The target is the flagellar secretion chaperone FliS from Xanthomonadaceae: MYPSRGNADAYKSAAIHSGVELPPQRKLALLLSGAIDRIRLAETQIQNGQISEKLTTINTVLTILEALRASLDHDGGGEIADRLSSIYTTAEARLVSANAQNDLEGLRAVVRLLTPIEQAFRQLATPSASEPPTEPPSTPTSRHA

The starting binder is a 63-residue minibinder: SSARRRRRRRFRRAIRRIRRRVMMLESQVAQGGPSPETEDEIELLEGALDFLMDLMEEIDRED

Predicted starting complex, target first:
Amino acid sequence: MYPSRGNADAYKSAAIHSGVELPPQRKLALLLSGAIDRIRLAETQIQNGQISEKLTTINTVLTILEALRASLDHDGGGEIADRLSSIYTTAEARLVSANAQNDLEGLRAVVRLLTPIEQAFRQLATPSASEPPTEPPSTPTSRHA
Amino acid sequence: SSARRRRRRRFRRAIRRIRRRVMMLESQVAQGGPSPETEDEIELLEGALDFLMDLMEEIDRED
């Protein structure tokens, strides 16, 4: 049985296979998937008493979420960018609290908050057998004022 | 434009924070040896860096 390398490997493998730069939606989906996987790892680390490892894991997730929030085009992205910013801000605040308190349910709540966002970006990034999705979430670069 | 300049500043701050996090994890590897979890985190952070760098290059090309 192989150890899983997680979404970091999937990110690099997808870029190599395409030979072309990944679309922003695929990059976003892979980053969110990796962040969610890290939150789930942090739950296990708490349950196993690995608190120092959990701190490292959650700090990586916070760094990823801050990057995603920074990437949003608030001036040109309209209501969708504002909504994503609110969701990322909420997730970050809940992670900080759950991290300080080793709060398993708080981590699970963040997974529930982020999962629909990851799924929406994954849908947008997946080549359609017939048609692309009709209403994508806001991308960080797609809107100008 | 001022909107483009504000976005570029946000990107630069996030990039510095990602690079700092990567350096801290690499220091842990240098002292305690590699682990699959730490290597996965570094690769994920490098993906985030790639994402922001691409966006910043796109903004710069619109000049």

The site on FliS is mostly helical, with a hydrophobic patch (L28, L31, I64, A67) bordered by K27, R38, E66 and several threonines. Binder helix 2 covers the patch, while helix 1 runs from target T56 to the loop at L72 and D73. All structures and effects described here are computed, not measured.

The first variant combines R7H, G47L and D50N. Binder R7 and D50 form salt bridges with target D73 and K27, respectively, and G47 grazes target L31. This variant is predicted to outperform the starting binder and becomes the parent, the design on which further mutations are made. H7 hydrogen-bonds to the target backbone at A70 and L72, N50 hydrogen-bonds to K27, and L47 rests against K27, L30 and L31. Leucine plausibly covers nonpolar surface that glycine leaves open, although its contribution is not isolated.

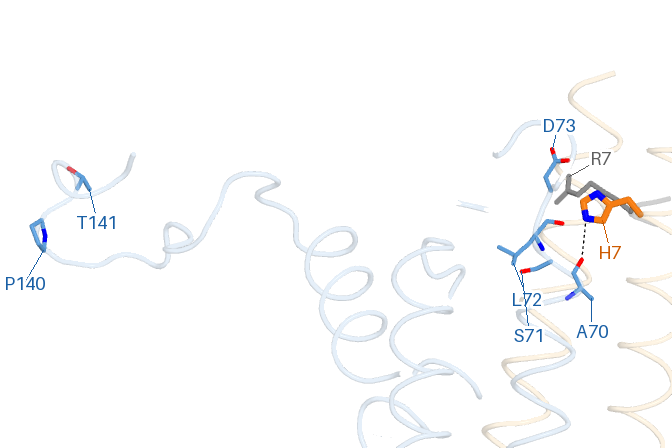
R7H near target A70, S71, L72 and D73, with the old side chain gray, the new one orange and target residues blue. Only one of the repeated predictions is pictured each time, with dashes for its possible hydrogen bonds; the text follows the consensus of the predictions, so the two can differ.

In the parent, E41 pairs with target R38, L45 contacts target T60 and T63, and L47 lies beside target L31. If E41S, L45R and L47N are applied, predicted binding drops sharply. No reliable pose emerges. Losing two leucines and a salt bridge, while adding positive charge near target R38, probably undermines the binding face of helix 2.

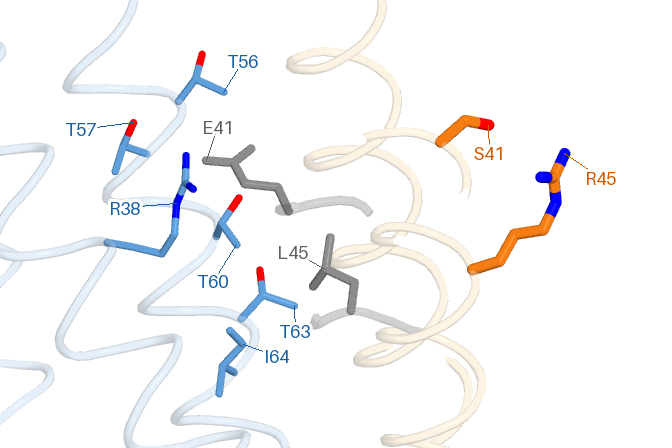
E41S and L45R laid onto the parent's pose, near target R38, T60, T63 and I64.

R17H replaces a salt bridge partner of target E66, and L52P a leucine touching target A67 and S71. The modelled complex is likely far looser than the parent's. The binder cannot be placed with confidence. Proline, which lacks a backbone amide hydrogen, may disrupt helix 2, and losing the charge pair could add to the cost.

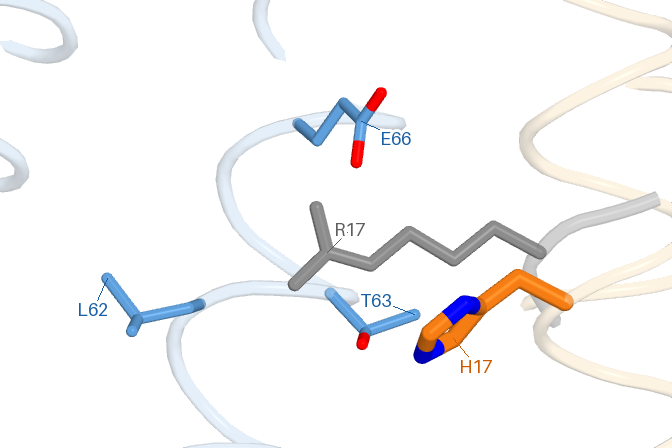
R17H near target L62, T63 and E66.

A14L, L25H and D40S alter marginal contacts: A14 with target A67 and A70, L25 with T56 and T60, and D40 with R38. In the prediction, this variant looks like a worse binder than the parent. L14 reaches target E66 and S40 hydrogen-bonds to R38, while H25 finds no stable partner. The pose shifts, and binder H7 and R10 lose their hydrogen bonds to the target backbone, which may outweigh the new contacts.

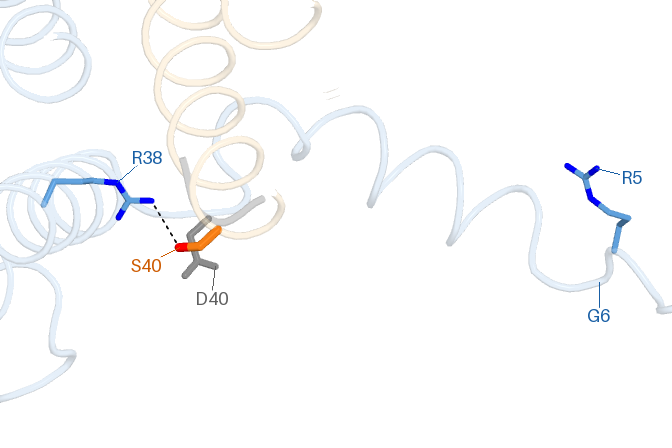
D40S near target R5, G6 and R38.

Binder R21 hydrogen-bonds to target T56 and T60, and A48 touches target L31. With R21H and A48L, the binder is expected to bind about as strongly, and the parent is retained. H21 contacts target N59 and T60 and hydrogen-bonds to T63, while L48 extends to T63, I64 and A67. Losses elsewhere, including the bond from H7 to target A70, may offset the added packing.

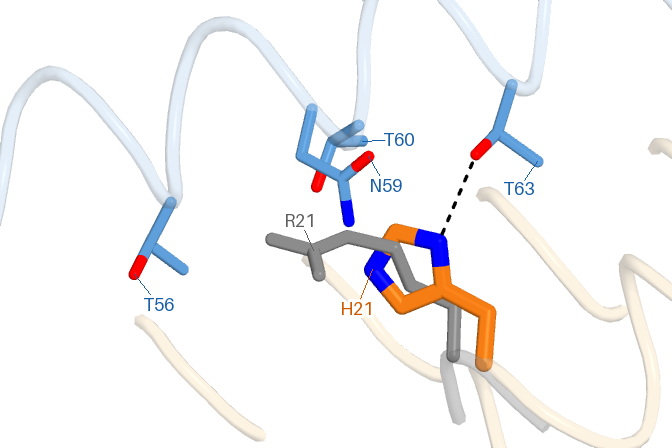
R21H near target T56, N59, T60 and T63.

The next variant carries E43G, N50W and F51W. Binder E43 brushes target I16 and H17, N50 hydrogen-bonds to target K27, and F51 sits against target K27, L28, L31 and S71. Per the model, these mutations probably lower affinity substantially. W51 keeps those neighbors and adds target L68, but G43 and W50 make no lasting contact. Binder E41, L47 and A48 also lose contacts, suggesting that the bulky rings or the flexible glycine unsettle helix 2.

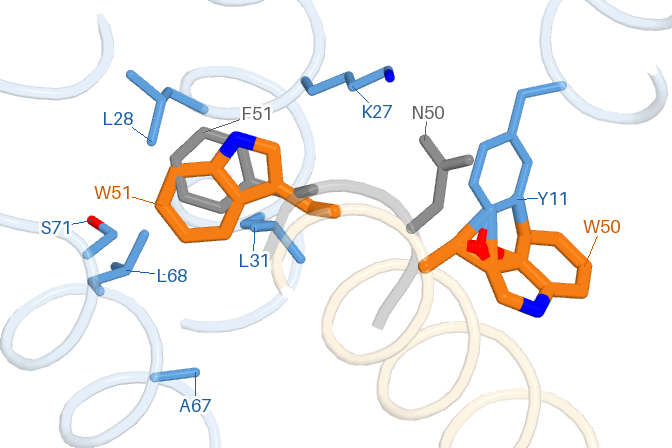
F51W and N50W near target K27, L28, L31, L68 and S71.

I18V shortens a side chain lying on target T63, and Q28R replaces one that only just reaches target T56. The binder carrying both is predicted to outperform the parent and takes its place. V18 still contacts T63, R28 hydrogen-bonds to T56, and F51 gains target L68. Arginine's reach may secure this end of helix 1, although either mutation could be responsible and E41 loses its salt bridge to target R38.

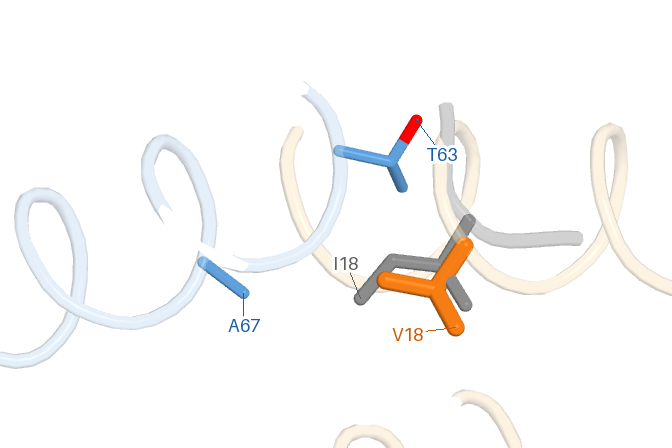
I18V near target T63 and A67.

Binder L44 nestles among target L31, G34 and I64, whereas E58 has no consistent partner. If L44I and E58F are applied, computed binding falls steeply. I44 keeps L31 and I64 and exchanges G34 for target R38, and F58 stays off the interface. These modest contact changes do not explain the size of the loss.

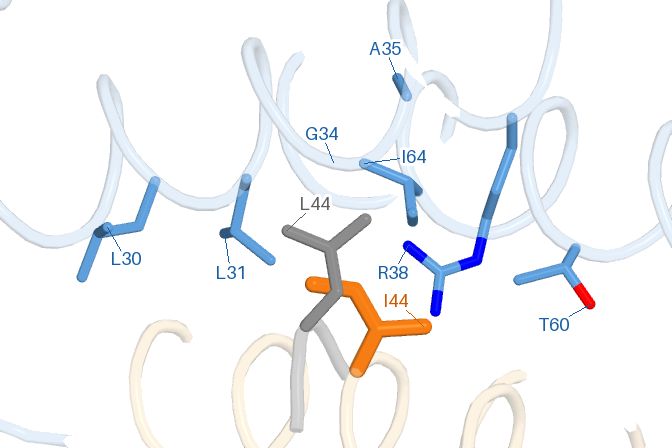
L44I near target L31, G34, R38 and I64.

R21K, E46P and L47G change the arginine bonded to target T56 and T60, a glutamate skimming target I16, and the leucine on target K27, L30 and L31. The resulting complex is predicted to be much looser than the parent's. Its pose is too uncertain to assign contacts. Adjacent proline and glycine residues probably destabilize helix 2, and the leucine's packing surface is removed as well.

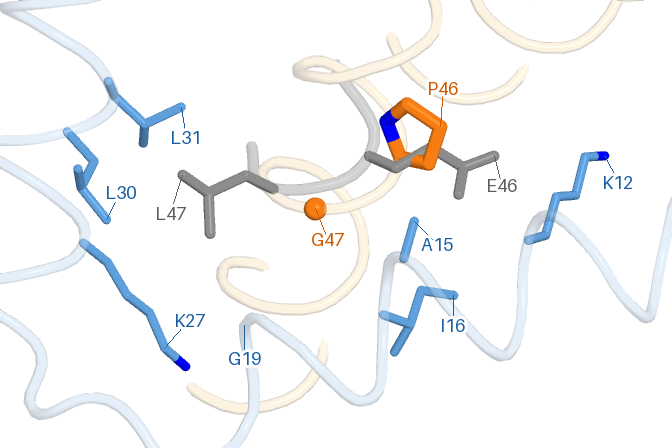
L47G and E46P laid onto the parent's pose, near target I16, K27, L30 and L31.

Another variant combines F11I, E39M and E41D. Binder F11 touches target S71, E39 has no regular contact, and E41 lies against target R38 and hydrogen-bonds to T60. In the model it looks like a far better binder, and it becomes the parent. D41 forms a salt bridge with R38, I11 makes only glancing contact, and M39 remains unengaged. Binder H7 gains packing against target S71 and L72, as does R17 against E66. The shorter acid may meet R38 at a better distance, and the smaller residue at 11 may let helix 1 settle, but these effects cannot be separated.

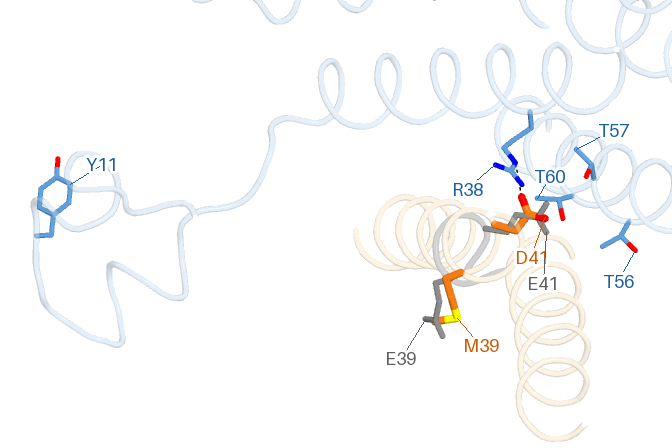
E41D and E39M near target R38, T56, T57 and T60.

Binder R10 touches target A70 and hydrogen-bonds to the L72 backbone, while L45 covers target T60, T63 and I64. With R10F and L45I, the binder is expected to bind much less strongly. F10 hardly reaches A70, I45 loses I64, and binder D40 loses a salt bridge to target R38. Phenylalanine cannot replace arginine's hydrogen bond, and β-branched isoleucine may fit less well than leucine, so either could contribute.

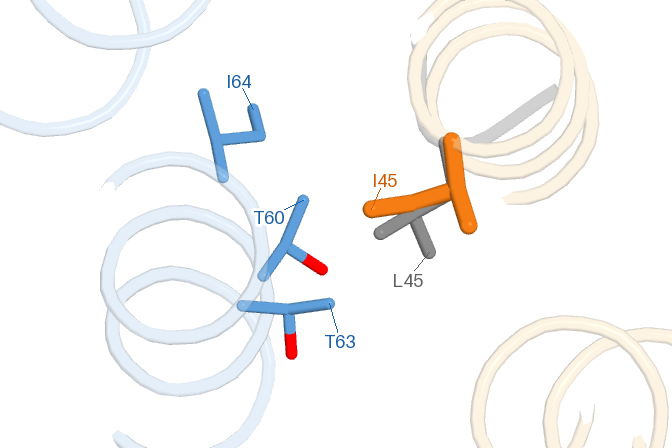
L45I near target T60, T63 and I64.

L44I and A48L both face target L31 and I64, which L44 contacts along with G34 and A48 only brushes. Per the model, the pair probably leaves affinity unchanged, and it is not kept. I44 adds target R38 and L48 packs against L31, I64 and A67, but the bridge from D40 to R38 is lost. Isoleucine is tolerated here, hinting that the earlier loss involved E58F or the different parent.

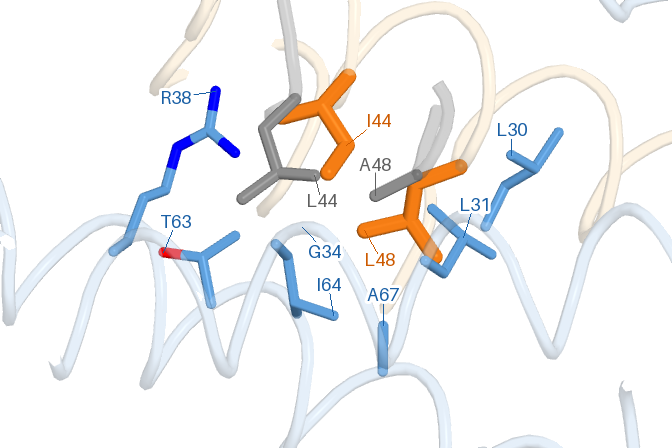
L44I and A48L near target L31, G34, R38, I64 and A67.

L44N, F51V and E62L replace the leucine on target L31, G34 and I64, the ring on target K27, L28, L31 and S71, and a glutamate with no stable contact. This binder is predicted to underperform the parent. N44 hydrogen-bonds to target K12 instead, V51 retains only K27, and L62 remains free. Reduced cover of the hydrophobic patch is a likely cause, and binder D40 and E43 also come near the like-charged target D9.

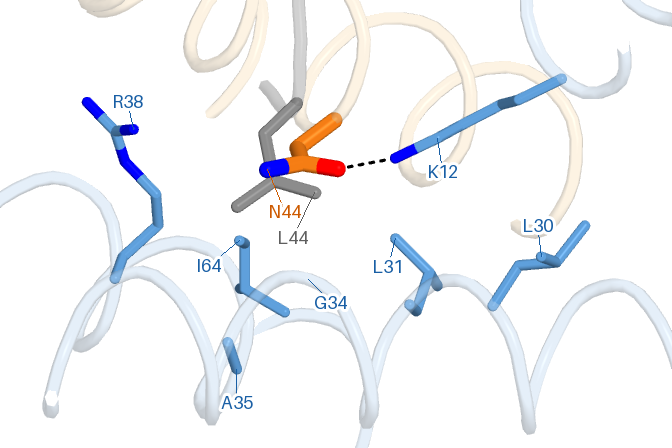
L44N near target K12, L31, G34 and I64.

Binder R21 contacts target T56, N59 and T60, and D54 pairs with target K27 while lying close to the acidic target E21. If R21H and D54S are applied, predicted binding stays flat, and the parent stands. H21 again hydrogen-bonds to target T63, and S54 hydrogen-bonds to K27. Serine gives up a salt bridge but also removes a repulsion, and the two may roughly cancel.

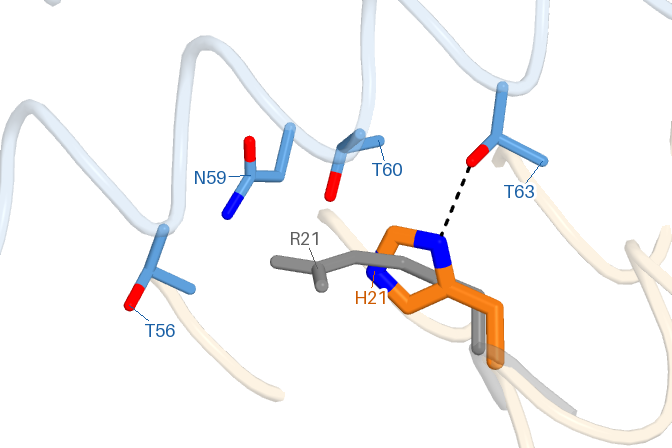
R21H near target T56, N59, T60 and T63.

L44I is next paired with D54S, altering the leucine over target L31, G34 and I64 and the aspartate between target E21 and K27. The modelled complex is likely no tighter or looser than the parent's, and neither mutation is adopted. I44 trades G34 for target R38, and S54 hydrogen-bonds to K27. Continued packing against L31 and I64 may be why the change is tolerated in this parent.

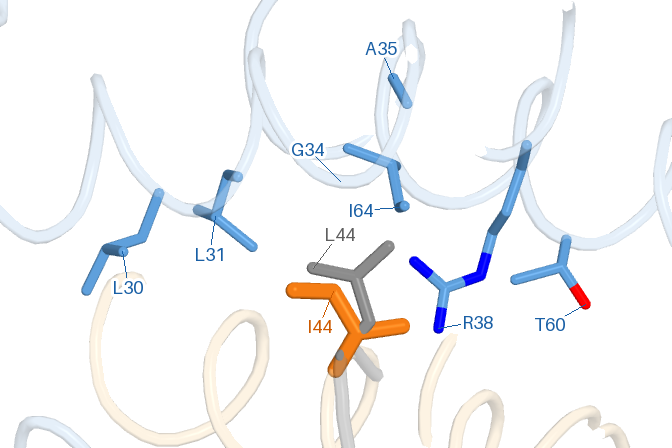
L44I near target L31, G34, R38 and I64.

M39L changes a residue without a steady partner, and A48L enlarges the alanine just within reach of target L31 and I64. Computationally, this variant looks neither better nor worse than the parent, which is kept. L39 stays unengaged, while L48 meets L31, I64 and A67. Binder H7 loses its bond to target L72, and R17 its packing on E66, so filling this space may again cost contacts along helix 1.

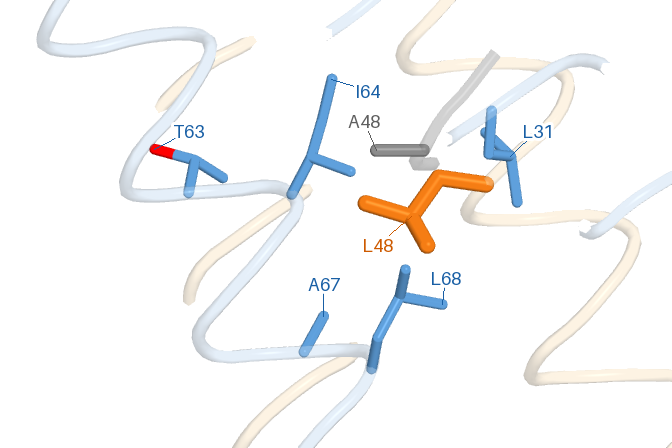
A48L near target L31, T63, I64, A67 and L68.

Binder D41 and D54 form salt bridges with target R38 and K27, respectively, and L44 sits on the hydrophobic patch. With D41H, L44S and D54E, the binder is expected to bind about as strongly, so the parent remains. H41 hydrogen-bonds to target R38 and T57 and touches T60, S44 hydrogen-bonds to R38, and E54 still pairs with K27 near E21. Binder E37 also gains a hydrogen bond to target Q45. This polar network may compensate for the missing leucine.

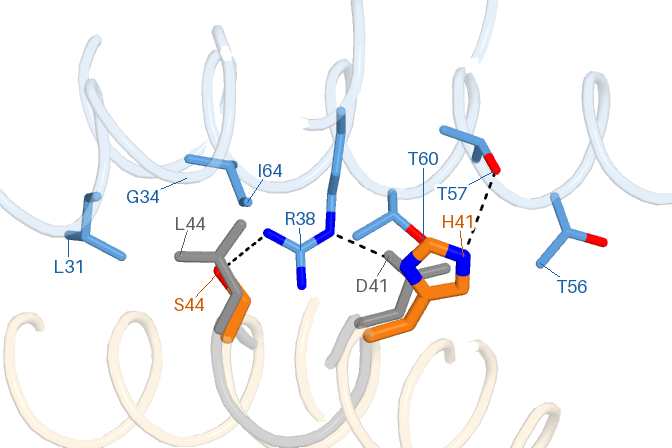
D41H and L44S near target L31, R38, T57, T60 and I64.

The best design carries R7H, F11I, I18V, Q28R, E39M, E41D, G47L and D50N. Its modelled interface is confident, and it is predicted to bind far better than the starting binder: SSARRRHRRRIRRAIRRVRRRVMMLESRVAQGGPSPETMDDIELLELALNFLMDLMEEIDRED

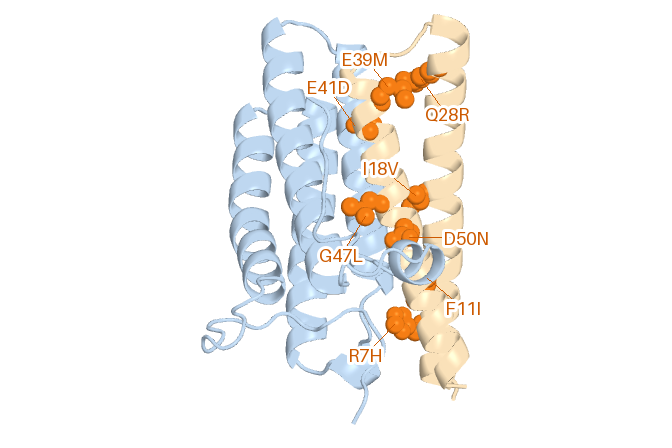
The final complex, with the target pale blue, the binder pale orange and side chains that differ from the start as orange spheres.

The predictions favor a hydrophobic face on binder helix 2, with L44, L45, L47, F51 and L52 covering the target surface around L28, L31, I64 and A67. Beside it, they favor a partner for target R38 at position 41, either aspartate or, within a wider polar network, histidine. Polar side chains at 50 and 54 suit target K27 and apparently need not be charged. On helix 1, the favored residues form hydrogen bonds: H7 and R10 to the target backbone around L72, and R28 and arginine or histidine at 21 to the target threonines. Because every variant combines mutations, these assignments remain inferences.

The predictions disfavor proline or new glycines within helix 2, paired tryptophans at 50 and 51, and combinations that replace L45, strip hydrophobic cover without compensation, or cost R10 its hydrogen bond to the target loop. Position 44 accepts isoleucine or serine in some combinations, and leucine at 48 adds contacts without a predicted gain in binding.